# Editing an antibody against biotin carboxyl carrier protein

The starting design was an antibody Fv that the modelling could not place with confidence on its target, the biotin carboxyl carrier protein of a bacterial acetyl-CoA carboxylase. All structures and binding outcomes here are computational predictions, not measurements.

Target sequence: GHTVKSPMVGTFYRASNPGAKPFVEIGDTIKEGETICIVEAMKILNEIEADKSGTVTKILVDNGQAVEYGQPLYVIE

Starting design: VH: QVQLKESGPGLVAPSQSLSITCTVSGFSGILKRVNWVRQPPEKGLEWLGMIHTNSRTDYNSALKSRLSITKDNSKSQVFLKMNSLQTDDTARYYCAMDPNLQGFQYWGQGTLVTVSA VL: NIMMTQSPSSLAVSAGEKVTMSCKSSQSLYNSDFDINWLAWYQQKPGQSPKLLIYWASNRASGVPDRFTGSGSGTDFTLTINSVQTEDLAVYYCHQSLEGNTFGGGTKLEIK

Folding the sequences together gives this model.
Amino acid sequence: GHTVKSPMVGTFYRASNPGAKPFVEIGDTIKEGETICIVEAMKILNEIEADKSGTVTKILVDNGQAVEYGQPLYVIE
Amino acid sequence: QVQLKESGPGLVAPSQSLSITCTVSGFSGILKRVNWVRQPPEKGLEWLGMIHTNSRTDYNSALKSRLSITKDNSKSQVFLKMNSLQTDDTARYYCAMDPNLQGFQYWGQGTLVTVSA
Amino acid sequence: NIMMTQSPSSLAVSAGEKVTMSCKSSQSLYNSDFDINWLAWYQQKPGQSPKLLIYWASNRASGVPDRFTGSGSGTDFTLTINSVQTEDLAVYYCHQSLEGNTFGGGTKLEIK
């Protein structure tokens, strides 16, 4: 399947705040351009958008985990 | 630049439904966190609900059973539907967008909805 | 649900004076993941739509004069106007976005 990768270094978050539902869950159908997570760096909350449409089959990073440029975040099919 | 404009019916009879359209111009891409907020005459602001980038919605819990928010990204439009209107639903209805999680940066001018027999 | 209480409900000051107004939430607005207090302040001048002044408790929005200062954390927040101008006549609302969205009842500022 296609992997959606982080475009930057930062901290991965699945939701916009602790009380919110995650942007995506395994099994969700998403469209190119939809926000799928946040990568936070230096107090900037960068919304990461899906680069292809598909169904999320895997989430490769835990909430609050540091991520690097190019690191796979999601698998979509 | 980014502009929001509400278009609604003006006058609605009690027990009927309200439909308002928010049209966003000057913003490229999928609409981000568009909120609906109302303000009764000479009263404060009341948040009604929001539609997220991925089309999931959140609603004011007190009003959730009467509200539906949807969007059409290809037309840059967000729609509010509110059922079972009563006179105390008379208010100015605003749409407002939070593009980057830094608050509602863009507001429409609001549209007055009067609920009267 | 998070309740937001603003005080005072109204006040009047002379131009050039310093103004403070209070916003209290029924539970902490602090998010430790982002190190953010999810509190904003809005200004609504007569006949106008609300305008964002302060986000994340203390950050001024673009174009907002530096006489407007937000401070506080957790449950207690303050908006300060260091030298009030006549154009600052408005109602000021605080707003939480940690869980759902809630506006405070507003503080009306009048210029004597």

H: and L: mark the antibody's heavy and light chains, each numbered sequentially, and target residues carry no prefix. Each step was compared with the parent, the best design up to that point.

## Step 1: H:Ile30→Val / L:Asn31→Asp

These swaps shortened a side chain in CDR-H1 and added a negative charge to CDR-L1. With the parent unplaced, neither old residue had assignable contacts. The variant ranked lower and was dropped. It also lacked a reliable pose, leaving the decline unexplained.

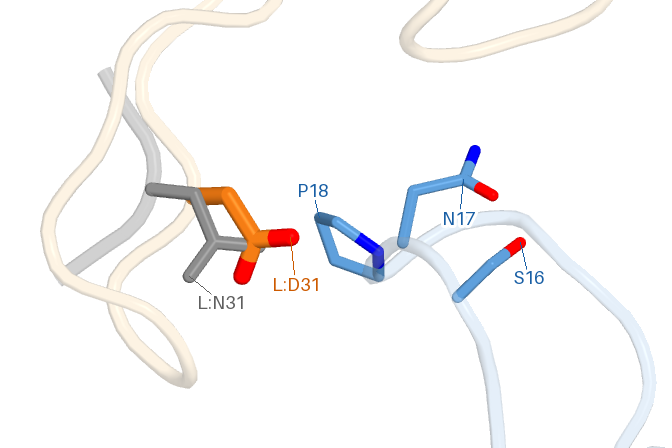
L:Asn31→Asp is shown near target Ser16, Asn17 and Pro18, with the old side chain gray, the new one orange and the target's residues blue. Dashes in these pictures mark polar contacts in a single prediction; some don't hold up in repeat predictions, and the text doesn't count them.

## Step 2: L:Phe34→Tyr

This swap added a hydroxyl to a CDR-L1 ring with no known partners. Computed binding went down, and the parent stayed. The placement remained too uncertain to suggest why.

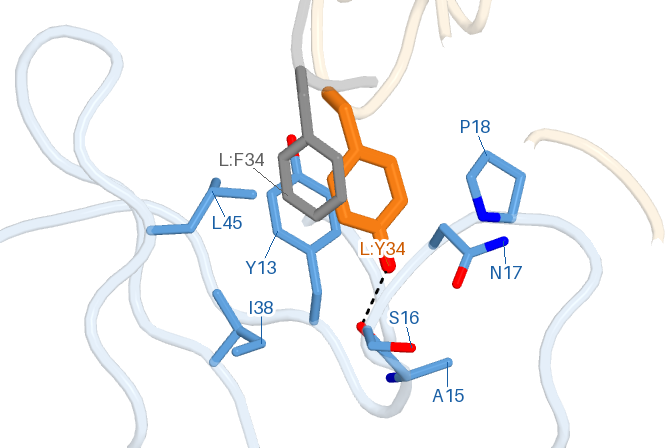
L:Phe34→Tyr is shown with target residues including Tyr13, Ile38 and Leu45.

## Step 3: L:Asp33→Trp

A small acidic residue in CDR-L1, likewise without defined contacts, became a large aromatic one. Predicted binding was far stronger, and this design became the parent. It had a defined pose, with L:Trp33 lying against Tyr13, Ala15, Ser16, Asn17, Pro18 and Asn63. The broad indole probably anchored the antibody by covering an uncharged patch that offered little to a carboxylate.

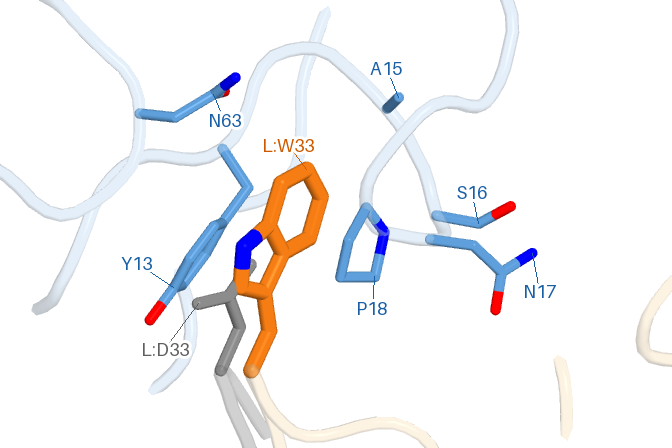
L:Asp33→Trp is shown with target Tyr13, Ala15 through Pro18, and Asn63.

## Step 4: L:Trp33→Asn

A small, neutral amide replaced the indole resting on Tyr13 and the Ala15–Pro18 loop. The variant ranked far lower and was discarded. The defined pose vanished, suggesting that the tryptophan had contributed its own surface, beyond simply removing a charge.

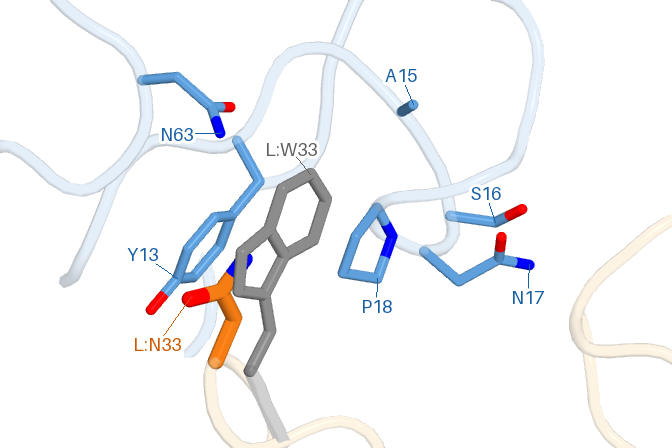
L:Trp33→Asn is shown beside target Tyr13, Pro18 and Asn63.

## Step 5: H:Val34→Met / L:Trp33→Asp

H:Val34, in CDR-H1, had no lasting contact with the target, while L:Trp33 covered the Tyr13 patch. Computed binding fell sharply, so the parent stood. The antibody could no longer be placed reliably. Restoring the aspartate was probably sufficient cause, and the methionine's effect could not be separated.

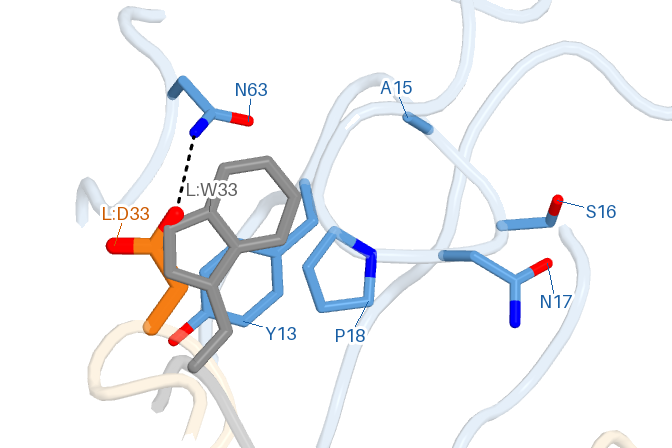
L:Trp33→Asp is shown against target Tyr13, Ala15 and Pro18.

## Step 6: H:Asn54→Ser / L:Trp33→Phe

H:Asn54, in CDR-H2, hydrogen-bonded to the backbone of Phe23, and L:Trp33 spanned Tyr13, Pro18 and their neighbors. The pair underperformed badly in silico and was rejected. No dependable pose survived. A phenyl ring may have been too small for the patch, although the accompanying serine clouded that reading.

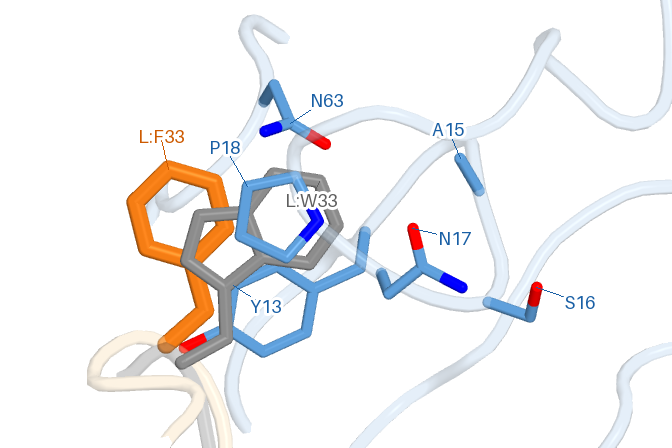
L:Trp33→Phe is shown with target Tyr13, Asn17, Pro18 and Asn63.

## Step 7: H:Thr53→Ser

H:Thr53, in CDR-H2, made a hydrogen bond to the backbone of Thr35. Removing its methyl group raised computed binding, and the swap was carried forward. Serine kept the bond, while H:Lys32 settled against Glu47 and gave up a salt bridge to Glu49. The smaller residue may have fitted more comfortably beside the target's backbone.

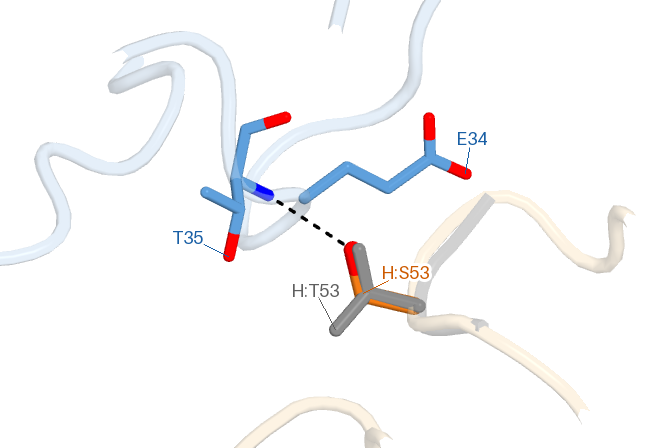
H:Thr53→Ser is shown next to target Glu34 and Thr35.

## Step 8: H:Arg33→Ile / H:Arg56→Ala

H:Arg33, in CDR-H1, formed a salt bridge with Glu47, and H:Arg56, in CDR-H2, lay against Lys21. Predicted binding was much weaker without them, and both arginines stayed. Neither replacement held a contact, and H:Lys32 left Glu47 for Glu49. Stripping Glu47 of its positive partners was the likely cost, though the swaps were not tested separately.

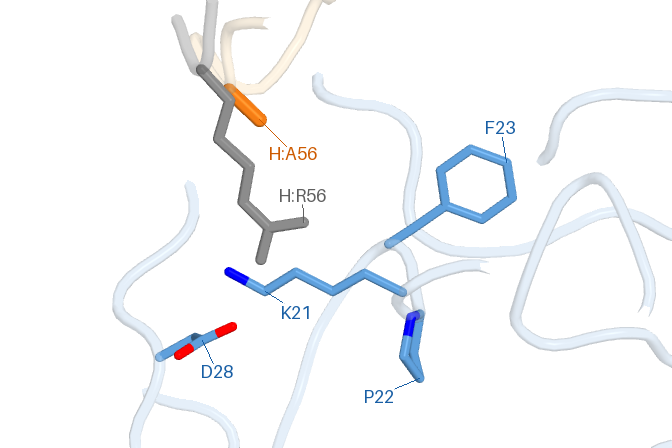
H:Arg56→Ala is shown near target Lys21, Pro22, Phe23 and Asp28.

## Step 9: H:Ile30→Val / H:Asn54→Ser

H:Ile30 rested on Gly33, and H:Asn54 bonded to the Phe23 backbone. The ranking hardly moved, so the parent was retained. Valine still reached Gly33, whereas serine lost the hydrogen bond and only grazed Glu34. That bond appeared dispensable, which pointed to the loss of tryptophan as the main problem in step 6.

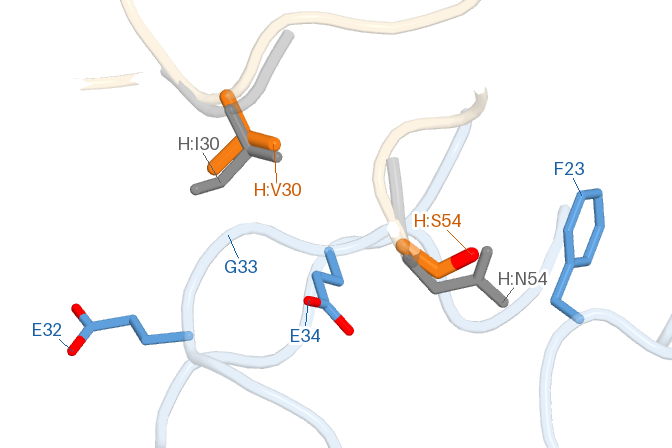
H:Ile30→Val / H:Asn54→Ser is shown with target Phe23 and Glu32 through Glu34.

## Step 10: H:Arg56→Glu / L:Ile36→Glu

Both old residues leaned on target lysines, H:Arg56 on Lys21 and L:Ile36, in CDR-L1, on Lys43. Computed binding was essentially unchanged, and neither swap was kept. Each glutamate formed a salt bridge with its lysine, but hydrogen bonds from L:Asn31 to Asn17 and from the L:Asp35 backbone to Lys43 disappeared. Those losses, with the cost of pulling charges out of water, may have cancelled the gain.

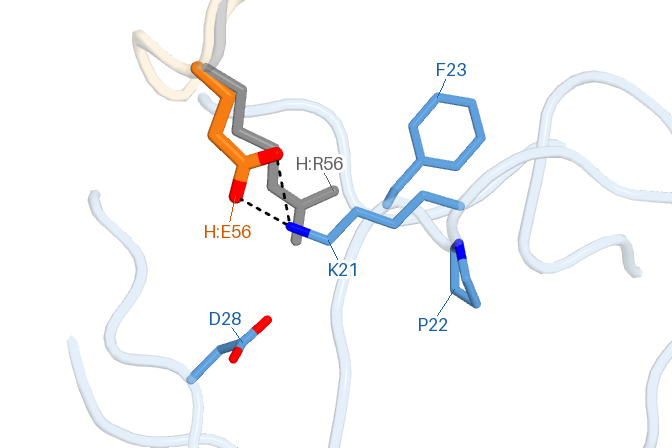
H:Arg56→Glu is shown with target Lys21, Phe23 and Asp28.

## Step 11: H:Asn100→His

H:Asn100, in CDR-H3, only brushed Glu47. The histidine variant ranked about level with the parent and was not adopted. It made no persistent contact, and neighboring H:Leu101 slipped off Glu47. These marginal contacts apparently mattered little.

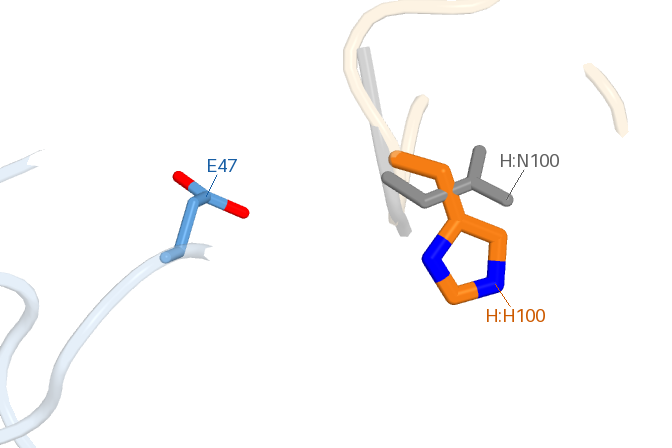
H:Asn100→His is shown near target Glu47.

## Step 12: H:Ser53→Tyr / L:Phe34→Asp

H:Ser53 bonded to the Thr35 backbone, while L:Phe34 nestled among Tyr13, Ile38, Glu40 and Leu45. This combination ranked far below the parent and was abandoned. Its pose was unresolved. Aspartate would have put a charge among greasy side chains and close to Glu40, and tyrosine may have crowded Thr35. Either could have been responsible.

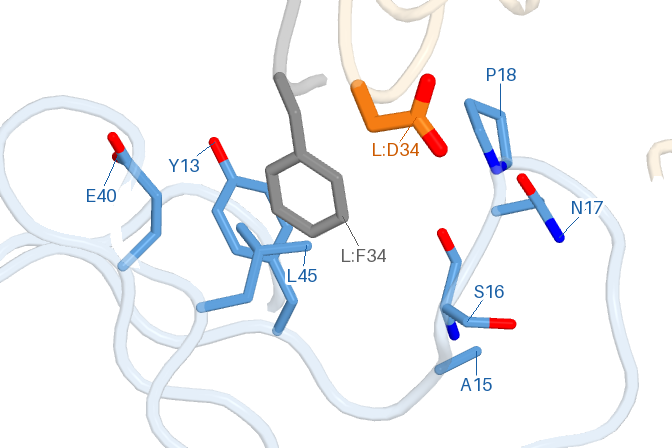
L:Phe34→Asp is shown with the variant laid onto the earlier design's pose, near target Tyr13, Glu40 and Leu45.

## Step 13: H:Arg33→His

This swap changed only the arginine paired with Glu47. Predicted binding was weaker, and arginine remained. Histidine touched Glu47 and hydrogen-bonded to it, but the salt bridge was gone. A shorter, mostly neutral side chain seemed a poor substitute for guanidinium.

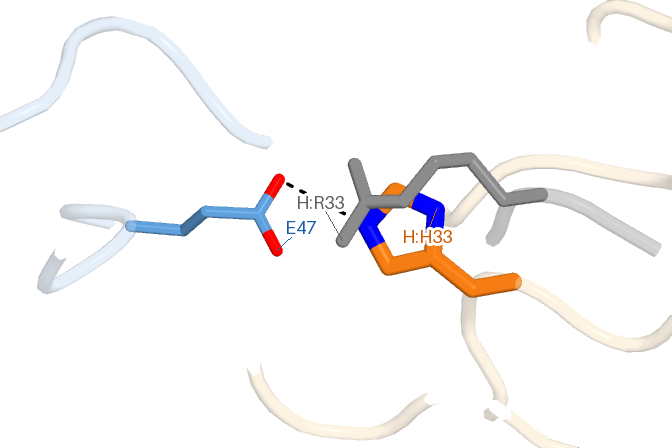
H:Arg33→His is shown opposite target Glu47.

## Step 14: H:Arg33→Lys / L:Ile36→Trp

In the parent, H:Arg33 bridged to Glu47 and L:Ile36 pressed on Lys43. The variant underperformed by a wide margin in silico and was set aside. Lysine scarcely reached Glu47. Tryptophan touched Lys43 and Leu45, but L:Phe34 lost Ile38 and L:Asp35 lost its backbone bond to Lys43. Arginine's reach may have mattered as well as its charge, and the added bulk may have disturbed CDR-L1.

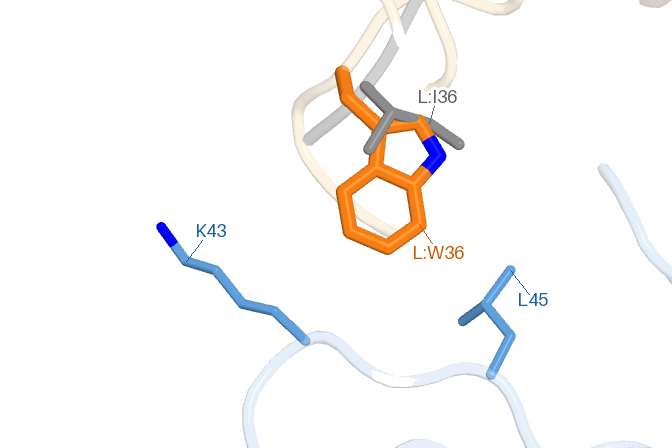
L:Ile36→Trp is shown beside target Lys43 and Leu45.

## Step 15: L:Leu98→Ile

L:Leu98, in CDR-L3, sat against Asn17. Its isomer made no appreciable difference to computed binding, and leucine stayed. Isoleucine met Asn17 through a backbone hydrogen bond, an interaction that presumably depended little on side-chain branching.

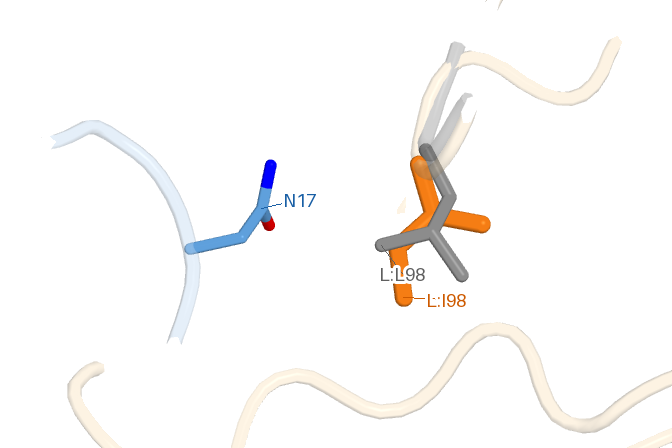
L:Leu98→Ile is shown next to target Asn17.

## Step 16: H:Asn54→Phe

An aromatic ring replaced the amide bonded to the Phe23 backbone. The design ranked lower and was not kept. Phenylalanine spread over target residues Lys31 through Glu34, while H:Ser53 lost its bond to Thr35. Since serine had been tolerated here, bulk against this charged loop was a likelier cause than the missing Phe23 bond.

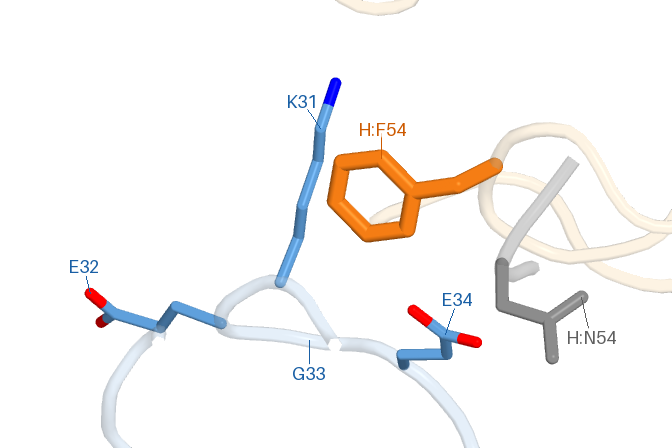
H:Asn54→Phe is shown with the old binder laid onto the new pose, beside target Lys31 through Glu34.

## Step 17: H:Arg56→Pro

Proline took the place of the arginine lying along Lys21. Computed binding dropped, leaving the parent in place. Proline made no stable contact, and the bond from H:Ser53 to Thr35 was again lost. Glutamate had been accommodated in step 10, so a constrained CDR-H2 backbone seemed a better explanation than lost positive charge.

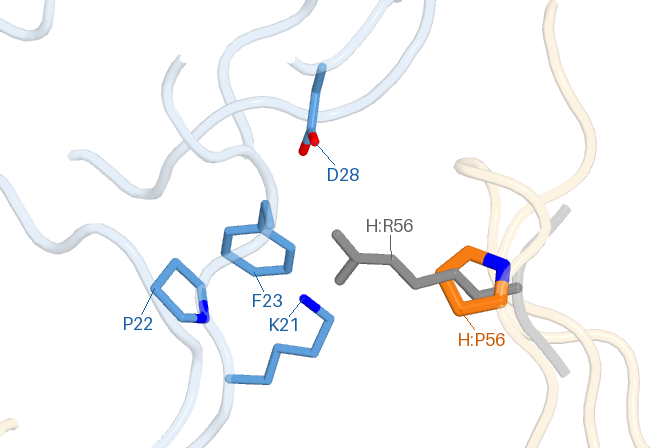
H:Arg56→Pro is shown near target Lys21, Pro22 and Phe23.

## Step 18: H:Gln102→Lys / L:Trp38→Arg

H:Gln102, in CDR-H3, had no regular partner, whereas L:Trp38, in CDR-L1, lay against Asn17 and hydrogen-bonded to it. The pair outperformed the parent in silico, and both swaps were kept. Arginine preserved the hydrogen bond, and lysine remained without a steady contact. Nearby, L:Asn31 gained Pro18, H:Leu101 moved from Glu47 to Ser16, and L:Asp35 formed a salt bridge with Lys43. Extra positive charge may have suited this acidic target, but neither swap could be credited alone.

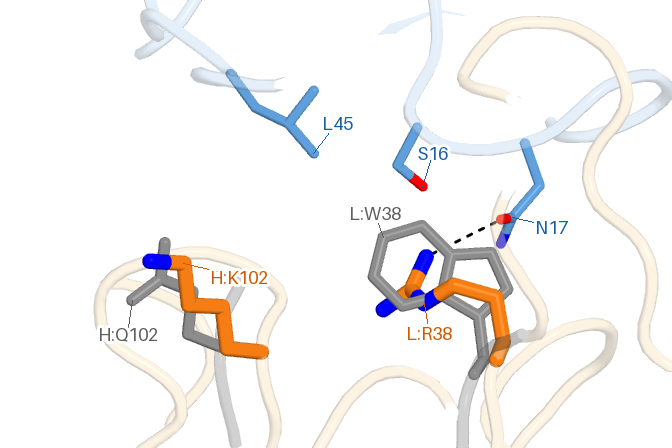
L:Trp38→Arg / H:Gln102→Lys is shown with target Ser16, Asn17 and Leu45.

## The resulting design

The best design combined H:Thr53→Ser / H:Gln102→Lys / L:Asp33→Trp / L:Trp38→Arg. It ranked far above the start, and its interface was predicted with confidence.

Final design: VH: QVQLKESGPGLVAPSQSLSITCTVSGFSGILKRVNWVRQPPEKGLEWLGMIHSNSRTDYNSALKSRLSITKDNSKSQVFLKMNSLQTDDTARYYCAMDPNLKGFQYWGQGTLVTVSA VL: NIMMTQSPSSLAVSAGEKVTMSCKSSQSLYNSWFDINRLAWYQQKPGQSPKLLIYWASNRASGVPDRFTGSGSGTDFTLTINSVQTEDLAVYYCHQSLEGNTFGGGTKLEIK

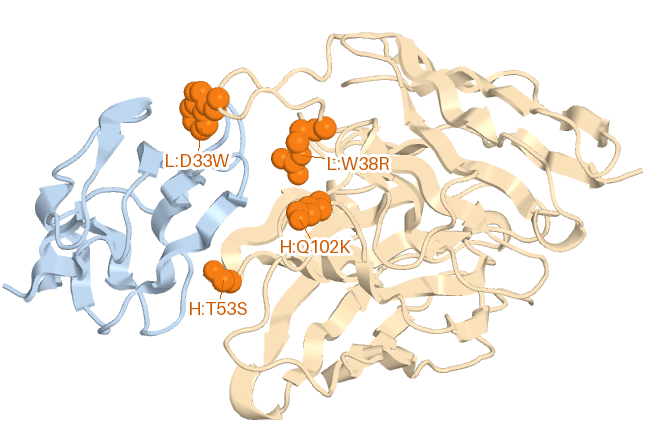
The whole final complex is shown with the target pale blue, the binder pale orange and the side chains that differ from the start as orange spheres.

## What this target wants from a binder

Above all, the predictions favored tryptophan at L:33, covering Tyr13, the Ala15–Pro18 loop and Asn63. Beside it, L:Phe34 supplied a nonpolar ring for Ile38 and Leu45. Polar groups completed the light-chain surface: L:Asn31, L:Arg38 and the CDR-L3 backbone bonded to Asn17, and L:Asp35 paired with Lys43.

On the heavy chain, the models favored arginine at H:33, joining H:Lys32 at Glu47, and a small serine at H:53 against the Thr35 backbone. Conservative swaps at H:30 and L:98 made little difference, and new salt bridges to Lys21 and Lys43 brought no net predicted gain.

The predictions argued against shrinking L:Trp33, replacing H:Arg33, and putting a bulky ring at H:54 or proline at H:56. Tyrosine at L:34 was also disfavored, though only tested before a pose emerged. Charge at L:34 and bulk at H:53 or L:36 looked risky on the less certain evidence of paired swaps.